# A nanobody against an HTH cro/C1-type domain

A proline sits midway along a loop between two helices of the target, an HTH cro/C1-type domain-containing protein. The nanobody lies against this loop and a neighboring helical patch. Every structure and binding outcome here is a prediction, with no experimental affinity measurement behind it.

Target sequence: MELKQAFGAALKQLRSERKLSQEDFSDVSSRTYLSTLERGLKSPTIEKVDELASVLDVHPLTLLVGCYLLQDNPISLDELVSRIRTELPSEMK

Starting binder: EVQLVESGGGVVQPGGSLRLSCVASRIDYILELMAWYRQTPGNQRDWLATITSGGFTYYADSVKGRFTVSRDNAKNTVYLQMNSLRPEDTALYYCRDRIYGYWGQGTLVTVSS

Backbone model:
Amino acid sequence: MELKQAFGAALKQLRSERKLSQEDFSDVSSRTYLSTLERGLKSPTIEKVDELASVLDVHPLTLLVGCYLLQDNPISLDELVSRIRTELPSEMK
Amino acid sequence: EVQLVESGGGVVQPGGSLRLSCVASRIDYILELMAWYRQTPGNQRDWLATITSGGFTYYADSVKGRFTVSRDNAKNTVYLQMNSLRPEDTALYYCRDRIYGYWGQGTLVTVSS
């Protein structure tokens, strides 16, 4: 899947697991915009990702990691986490 | 240490069907986010399909409508049903654990008349 499609799939998967409808996001997104995201037709802003994750009750990085795990790139969760630990500058840790 | 084990490969005529299986080598290892890939000599592994623990499925355009990924949680097994096989589907087929990063050894599928 392309990146926008993978984001839409991850969003829909998390929403479904939480038993949420698209209407449960009404405070942060129109139903039309949410449907557009889930179909992979638009890219959200960082602020929108944060708002969507808040409704899902997950960290925004959880939503983004789910997106990258659904891409056709074979990276695993363990490999991704290990790479992030290595790439963060020592001054930030 | 966990190994993923694919099975069900073989030789089939064009238009035929095969079902591949993927299991873990250890009984206590639960399959979660799993994907199928295939590889021809000299090329990178191509993504085919993904199945989540919740049973959501995703497909590459090249196999959509012909291939079906499924799981049987009671048997801790993931399957790839391949229908309407073509000579271009000839490849080594791998399952991959997308959480821990294990690969299987691959199972060979040959589609020829």

Numbering is sequential along each chain and follows no antibody scheme. The proline is target P74, in a loop running from Q71 to S76. In the starting model, binder R96, R98 and I99 of CDR3 follow this loop onto target L77, D78 and E79, while framework Y37 and W103 rest against the proline. Binder L33 of CDR1 meets target L69, and CDR2 covers target M1, A9, Q13 and L70.

All mutations are in the binder. Each mutant is made from, and compared with, the best design so far, called the reference.

## CDR3 and its flanking contacts

The predicted verdict on Y58F/I99E/G101F is a severely impaired binder. In the reference, Y58 lies against target M1, A9 and L70, I99 contacts target L77, and G101 grazes target S76 and E79. The mutant has no reliable placement on the target. Putting a glutamate beside a leucine and the acidic D78 is a plausible cost, but the lost hydroxyl at 58 and the added bulk at 101 could also matter.

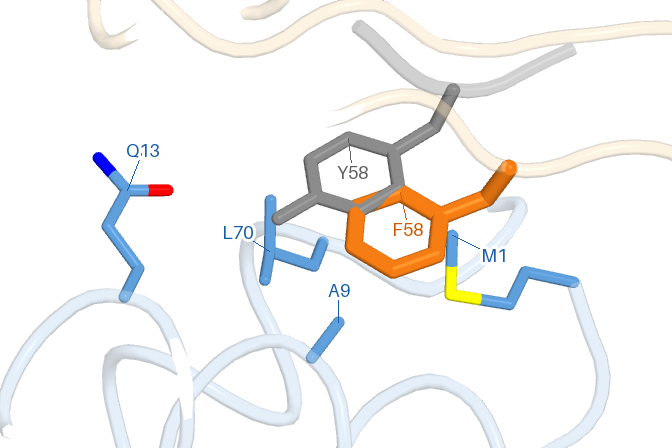
Y58F beside target M1, A9, Q13 and L70, with the old side chain in gray, the new one in orange and target residues in blue. Here and below, any dashes link polar atoms that lie close in one sampled model; only those that persist from model to model count as bonds in the text.

L31I/R98L/I99L is expected to show much weaker binding than the reference, and the model settles on no complex. Binder L31 has no consistent target contact to lose. R98, however, hydrogen bonds to the backbone of target L69, Q71, N73 and I75, which a leucine side chain cannot do. I99 changes shape at the same time, so the loss cannot be assigned to one position.

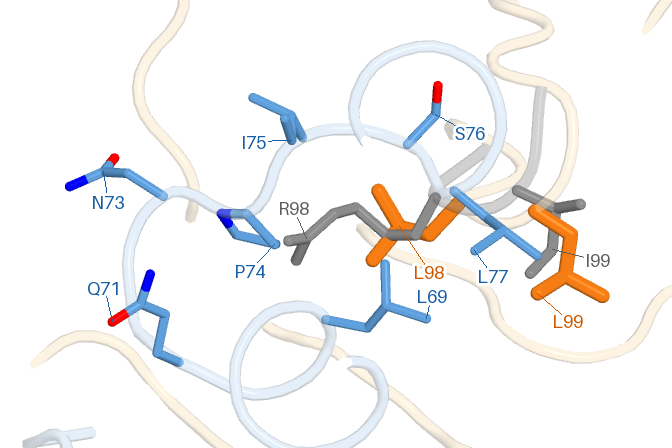
R98L and I99L beside target L69 and the stretch from Q71 to L77.

According to the model, Y58I/R96I/R98Y likely diminishes binding sharply. Binder R96 normally lies on target P74, hydrogen bonds to its backbone and forms a salt bridge with target E79. This mutant removes both that charge and the one at 98, along with the ring at 58. No dependable binding mode remains to show which matters most.

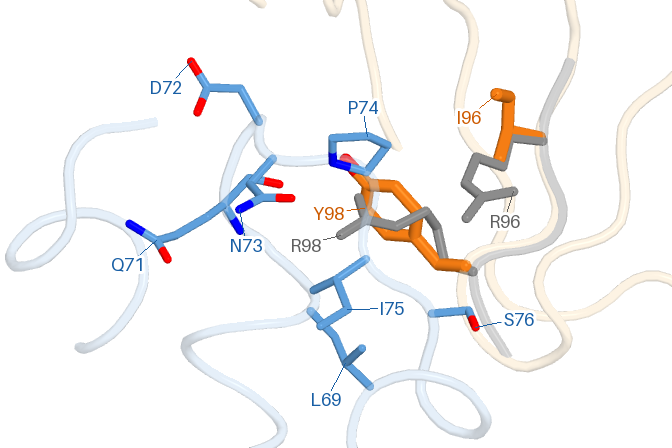
R98Y and R96I, overlaid on the reference pose, near target L69 and Q71 through S76.

## Where CDR1 meets the target

L33S greatly weakens predicted affinity for the target. Binder L33 rests against target L69, a nonpolar contact between leucines. Serine is short and polar, and would presumably leave that surface uncovered. This mutation alone is enough to leave the complex unresolved, which suggests that a modest-looking hydrophobic contact helps seat the whole binder.

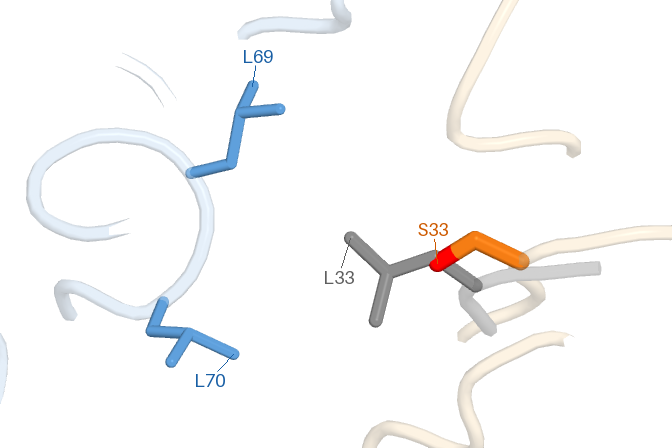
L33S next to target L69 and L70.

## CDR3 along the proline loop

With R98G, binding is expected to fall far below the reference, and no credible complex emerges. The mutation removes the side chain that reaches into the target loop and donates hydrogen bonds to its backbone. Glycine may also loosen the binder's own main chain where it pairs with target L77. Unlike the earlier combinations, this mutant shows that position 98 matters by itself.

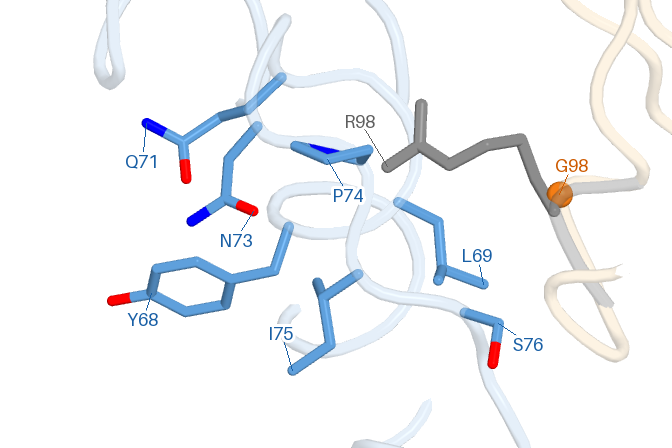
R98G, overlaid on the reference pose, with target Y68, L69 and the loop around P74.

For Y100Q/G101D, predicted affinity is much lower than the reference. Both original residues only skim the target, Y100 near S76 and D78, and G101 near S76 and E79. Such slight contacts do not explain why the model can no longer place the binder. The new aspartate may be repelled by the target's acidic pair, or CDR3 may need glycine's flexibility.

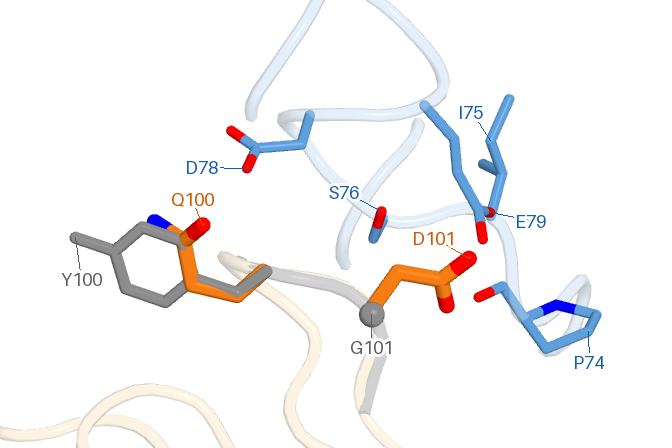
G101D and Y100Q, overlaid on the reference pose, near target S76, D78 and E79.

R96Y/R98F/I99V is modelled as a badly impaired binder. Aromatic rings replace the arginines that engage target E79 and the loop backbone, and the side chain against target L77 is shortened. The resulting complex is too uncertain to read. Rings might suit a proline, but they probably cannot stand in for the charged donors around it.

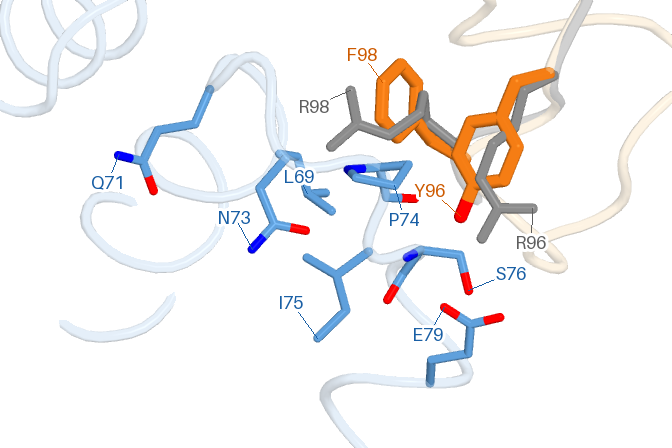
R98F and R96Y, overlaid on the reference pose, around target L69, N73, P74, I75 and E79.

The T50S/I99W/Y100V mutant will presumably bind far more weakly than the reference. Binder T50 only brushes target L70, and Y100 is similarly peripheral. I99 is more involved, with its main chain hydrogen bonded to that of target L77 and D78. Tryptophan may fit poorly there, although the mutant yields no trustworthy structure and the other mutations may contribute.

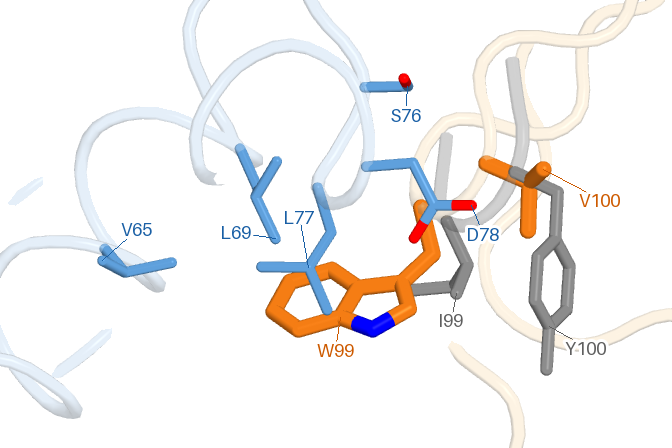
I99W and Y100V, overlaid on the reference pose, near target V65, L69, L77 and D78.

The model indicates that I99L likely causes a large loss of binding, with no convincing placement on the target. Leucine matches isoleucine in size and hydrophobicity, but branches one carbon farther from the backbone. Branching at the beta carbon favors an extended main chain, so I99 may hold CDR3 in shape for pairing with target L77 and D78. The starting design is still the reference.

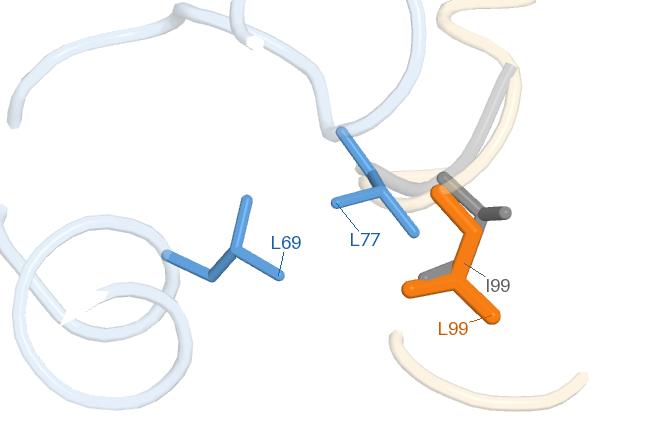
I99L beside target L69 and L77.

R96T/R98K improves predicted affinity and becomes the reference. Binder K98 keeps the hydrogen bonds to the backbone of target N73 and I75, and the main-chain pairing with L77. It gives up the bonds to target L69 and Q71 and the contact with P74, and instead lays its side chain against L69. Binder Y37 gains a hydrogen bond to the target N73 backbone.

T96 makes no lasting contact, so the gain comes despite losing the salt bridge to target E79. The slimmer lysine may fit the loop better while still supplying a charged donor, but neither mutation is tested alone.

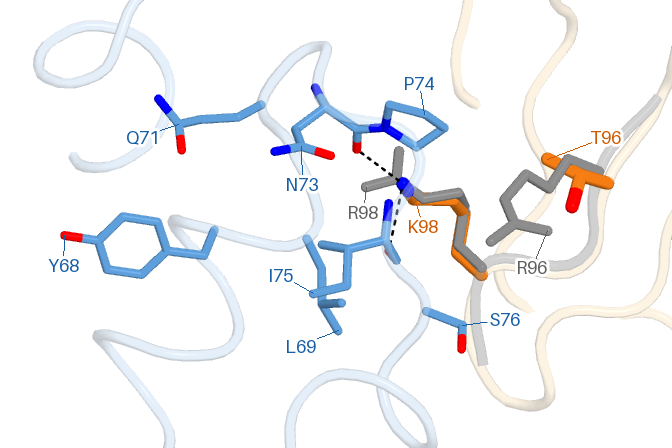
R98K and R96T with target Y68, L69 and the loop from Q71 to S76.

With Y100R, binding is expected to increase, and the mutation is carried into the reference. Arginine, like the tyrosine before it, only skims target S76 and D78, so direct contacts do not account for the gain. A longer-range attraction to the acidic D78 and E79 is a reasonable inference, though no salt bridge appears.

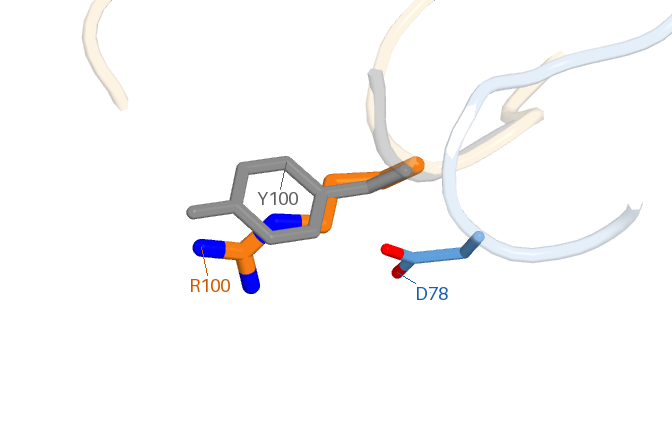
Y100R near target D78.

## CDR1, CDR2 and the helical patch

Predicted affinity for L33K/Y58S/I99L is far lower than the reference, and the binder's position is undetermined. Lysine puts a charge at the nonpolar contact with target L69. Serine removes a ring that covers target M1, A9 and L70 and, in this reference, hydrogen bonds to Q13. I99L was already damaging alone, so this mutant says little about the other mutations.

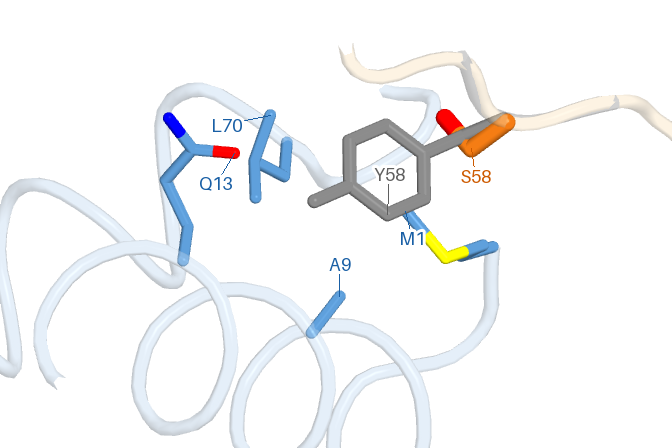
Y58S, overlaid on the reference pose, facing target M1, A9, Q13 and L70.

The computed verdict on T50L/Y58N/R100S is a strongly impaired binder, though here the complex can be read. L50 makes fuller contact with target L70, but N58 retains only M1, losing A9, L70 and the bond to Q13. Binder F56 shifts from target S16 toward M1 and A9, while W47 loses target M1 and T52 loses Q13.

The neighbors appear to rearrange around the missing ring without replacing it. S100 remains peripheral but lacks arginine's charge, which may add to the loss.

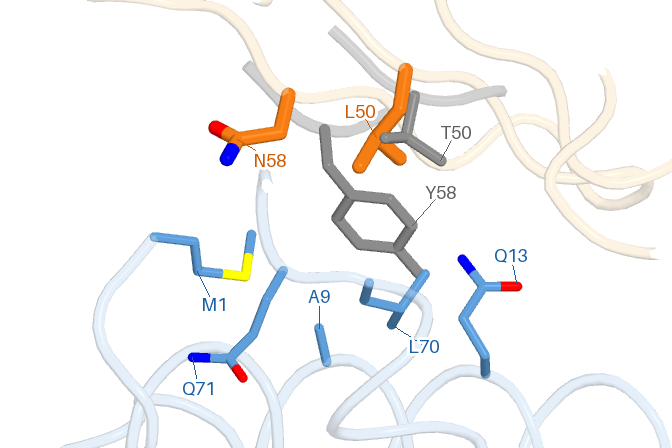
Y58N and T50L with target M1, A9, Q13, L70 and Q71.

L31I/T52L/T96R is expected to bind more strongly than the reference, and takes its place. The returning R96 restores the salt bridge to target E79, along with the contact and backbone hydrogen bond at P74. Binder K98 also gains a bond to the P74 backbone. L52 lies against target Q13 as threonine did, I31 makes no regular contact, and binder F56 loses target S16.

The recovered arginine contacts are the most visible explanation, although its share cannot be separated from those of the other mutations.

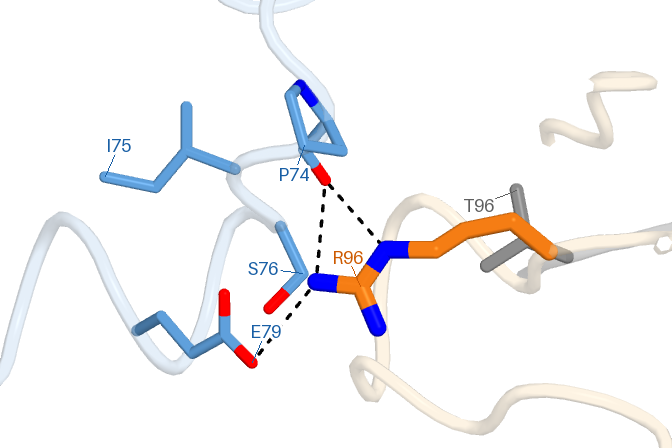
T96R with target P74, I75, S76 and E79.

## The CDR3 main chain and the CDR2 rings

From the model, I99V likely has little effect on binding, and the reference keeps isoleucine. V99 preserves the main-chain hydrogen bonds to target L77 and D78. Its shorter side chain no longer rests on L77, and binder R96 loses its packing against target P74.

Valine is beta-branched, so its tolerance here, set against the earlier I99L result, suggests that branching matters more than hydrophobic reach. It also points toward the arginine replacements as the problem in R96Y/R98F/I99V, though that mutant had a different background.

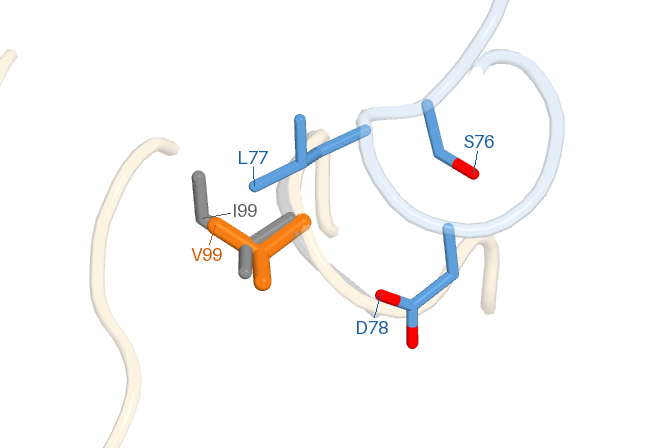
I99V alongside target S76, L77 and D78.

F56Y/Y58F/R100I substantially weakens predicted affinity. Y56 still meets target Q13, F58 still covers target M1, A9 and L70, and I100 still grazes target S76 and D78. Binder K98 even adds a hydrogen bond to the target L69 backbone. The contacts therefore do not explain the drop. Losing the charge at 100 and changing which ring carries a hydroxyl are both candidates.

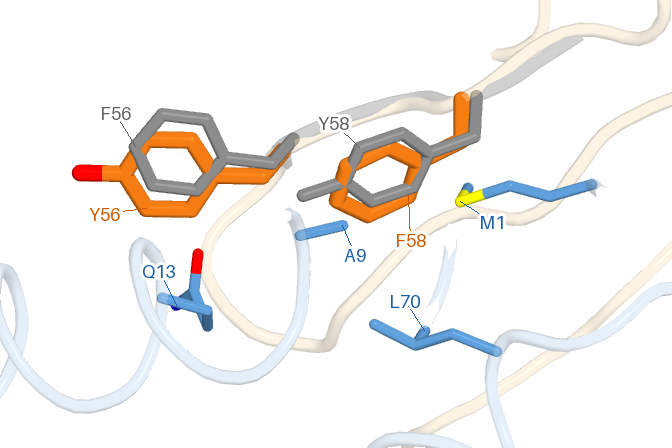
Y58F and F56Y against target M1, A9, Q13 and L70.

With F56L/K98M, binding is expected to decrease steeply. L56 only just reaches target Q13. M98 lies against target P74 and I75 and keeps the main-chain pairing with L77, but loses lysine's hydrogen bonds to the loop. Binder R96 also loses its bond to target P74, Y37 trades packing on that proline for a backbone hydrogen bond, and W47 moves from target M1 toward N73 and P74.

Methionine has roughly lysine's reach without its charged tip, so the result fits a need for a charged donor at 98. F56L may share responsibility.

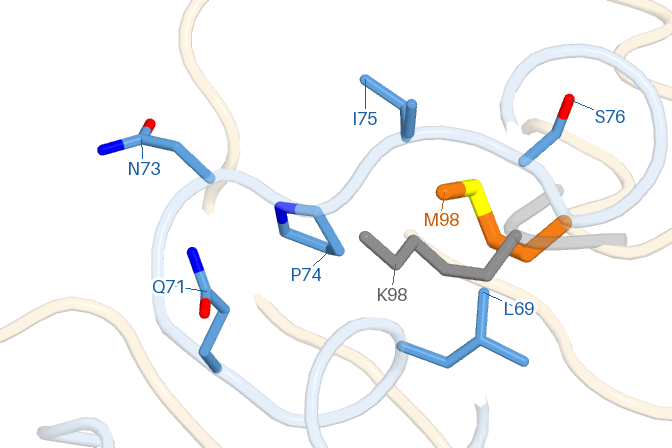
K98M with target L69, Q71, N73, P74, I75 and S76.

For Y58F/I99W, predicted affinity is far below the reference. F58 keeps target M1 and A9 but loses L70. W99 retains both the contact with target L77 and the main-chain bonds to L77 and D78, while binder K98 gains a bond to the target L69 backbone. These small changes do not explain so large a loss. Each mutation has appeared only in poorly scoring combinations, and neither is isolated.

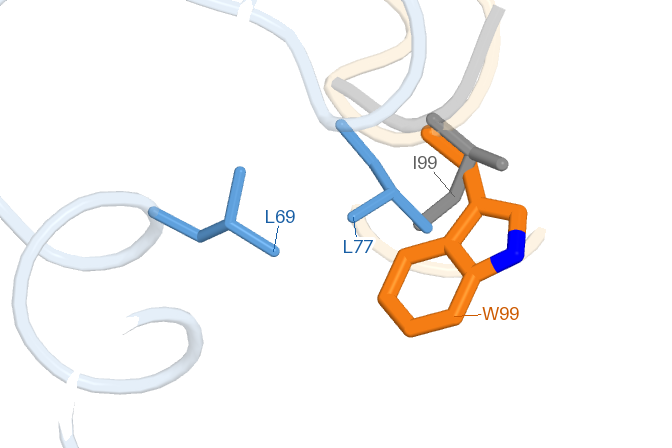
I99W beside target L69 and L77.

## The whole complex

The best design is the reference reached with L31I/T52L/T96R. Relative to the start it carries L31I/T52L/R98K/Y100R, with position 96 back at arginine. It is predicted to bind far better than the starting design, and its interface is modelled with confidence.

Final binder: EVQLVESGGGVVQPGGSLRLSCVASRIDYIIELMAWYRQTPGNQRDWLATILSGGFTYYADSVKGRFTVSRDNAKNTVYLQMNSLRPEDTALYYCRDKIRGYWGQGTLVTVSS

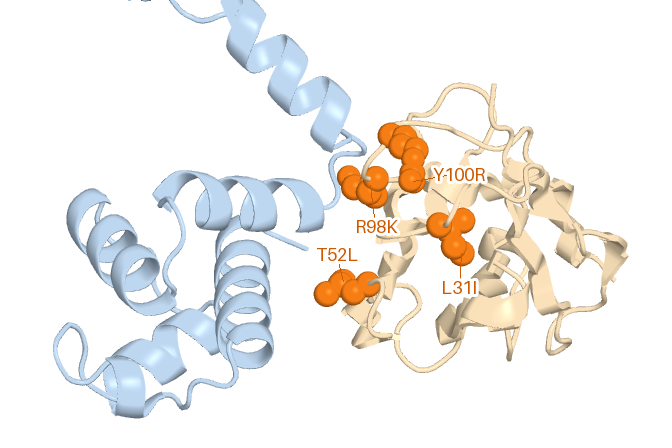
The final complex, with the target in pale blue, the binder in pale orange and side chains that differ from the start as orange spheres.

## What the target wants from a binder

The predictions favor positive hydrogen-bond donors at the target's proline loop. The best design uses K98 to engage the backbone of target N73, P74 and I75, and arginine also serves there. R96 links target P74 and E79, although it can be given up when K98 is present. Arginine is also preferred over tyrosine at 100, near target D78.

Binder position 99 appears to need a beta-branched side chain, isoleucine or valine, where its main chain pairs with target L77 and D78. Hydrophobic L33 should cover target L69. The favored design also keeps Y58 over target M1, A9 and L70, with L52 and F56 against Q13. Framework W47 meets target M1 and D72, and Y37 and W103 flank P74, though these framework positions are never varied.

The clearest things to avoid are serine at 33, glycine at 98 and leucine at 99, each predicted to be very damaging alone. On evidence from combinations only, the predictions also disfavor other uncharged residues at 98, replacement of Y58, tryptophan at 99, and acidic residues facing target D78 and E79.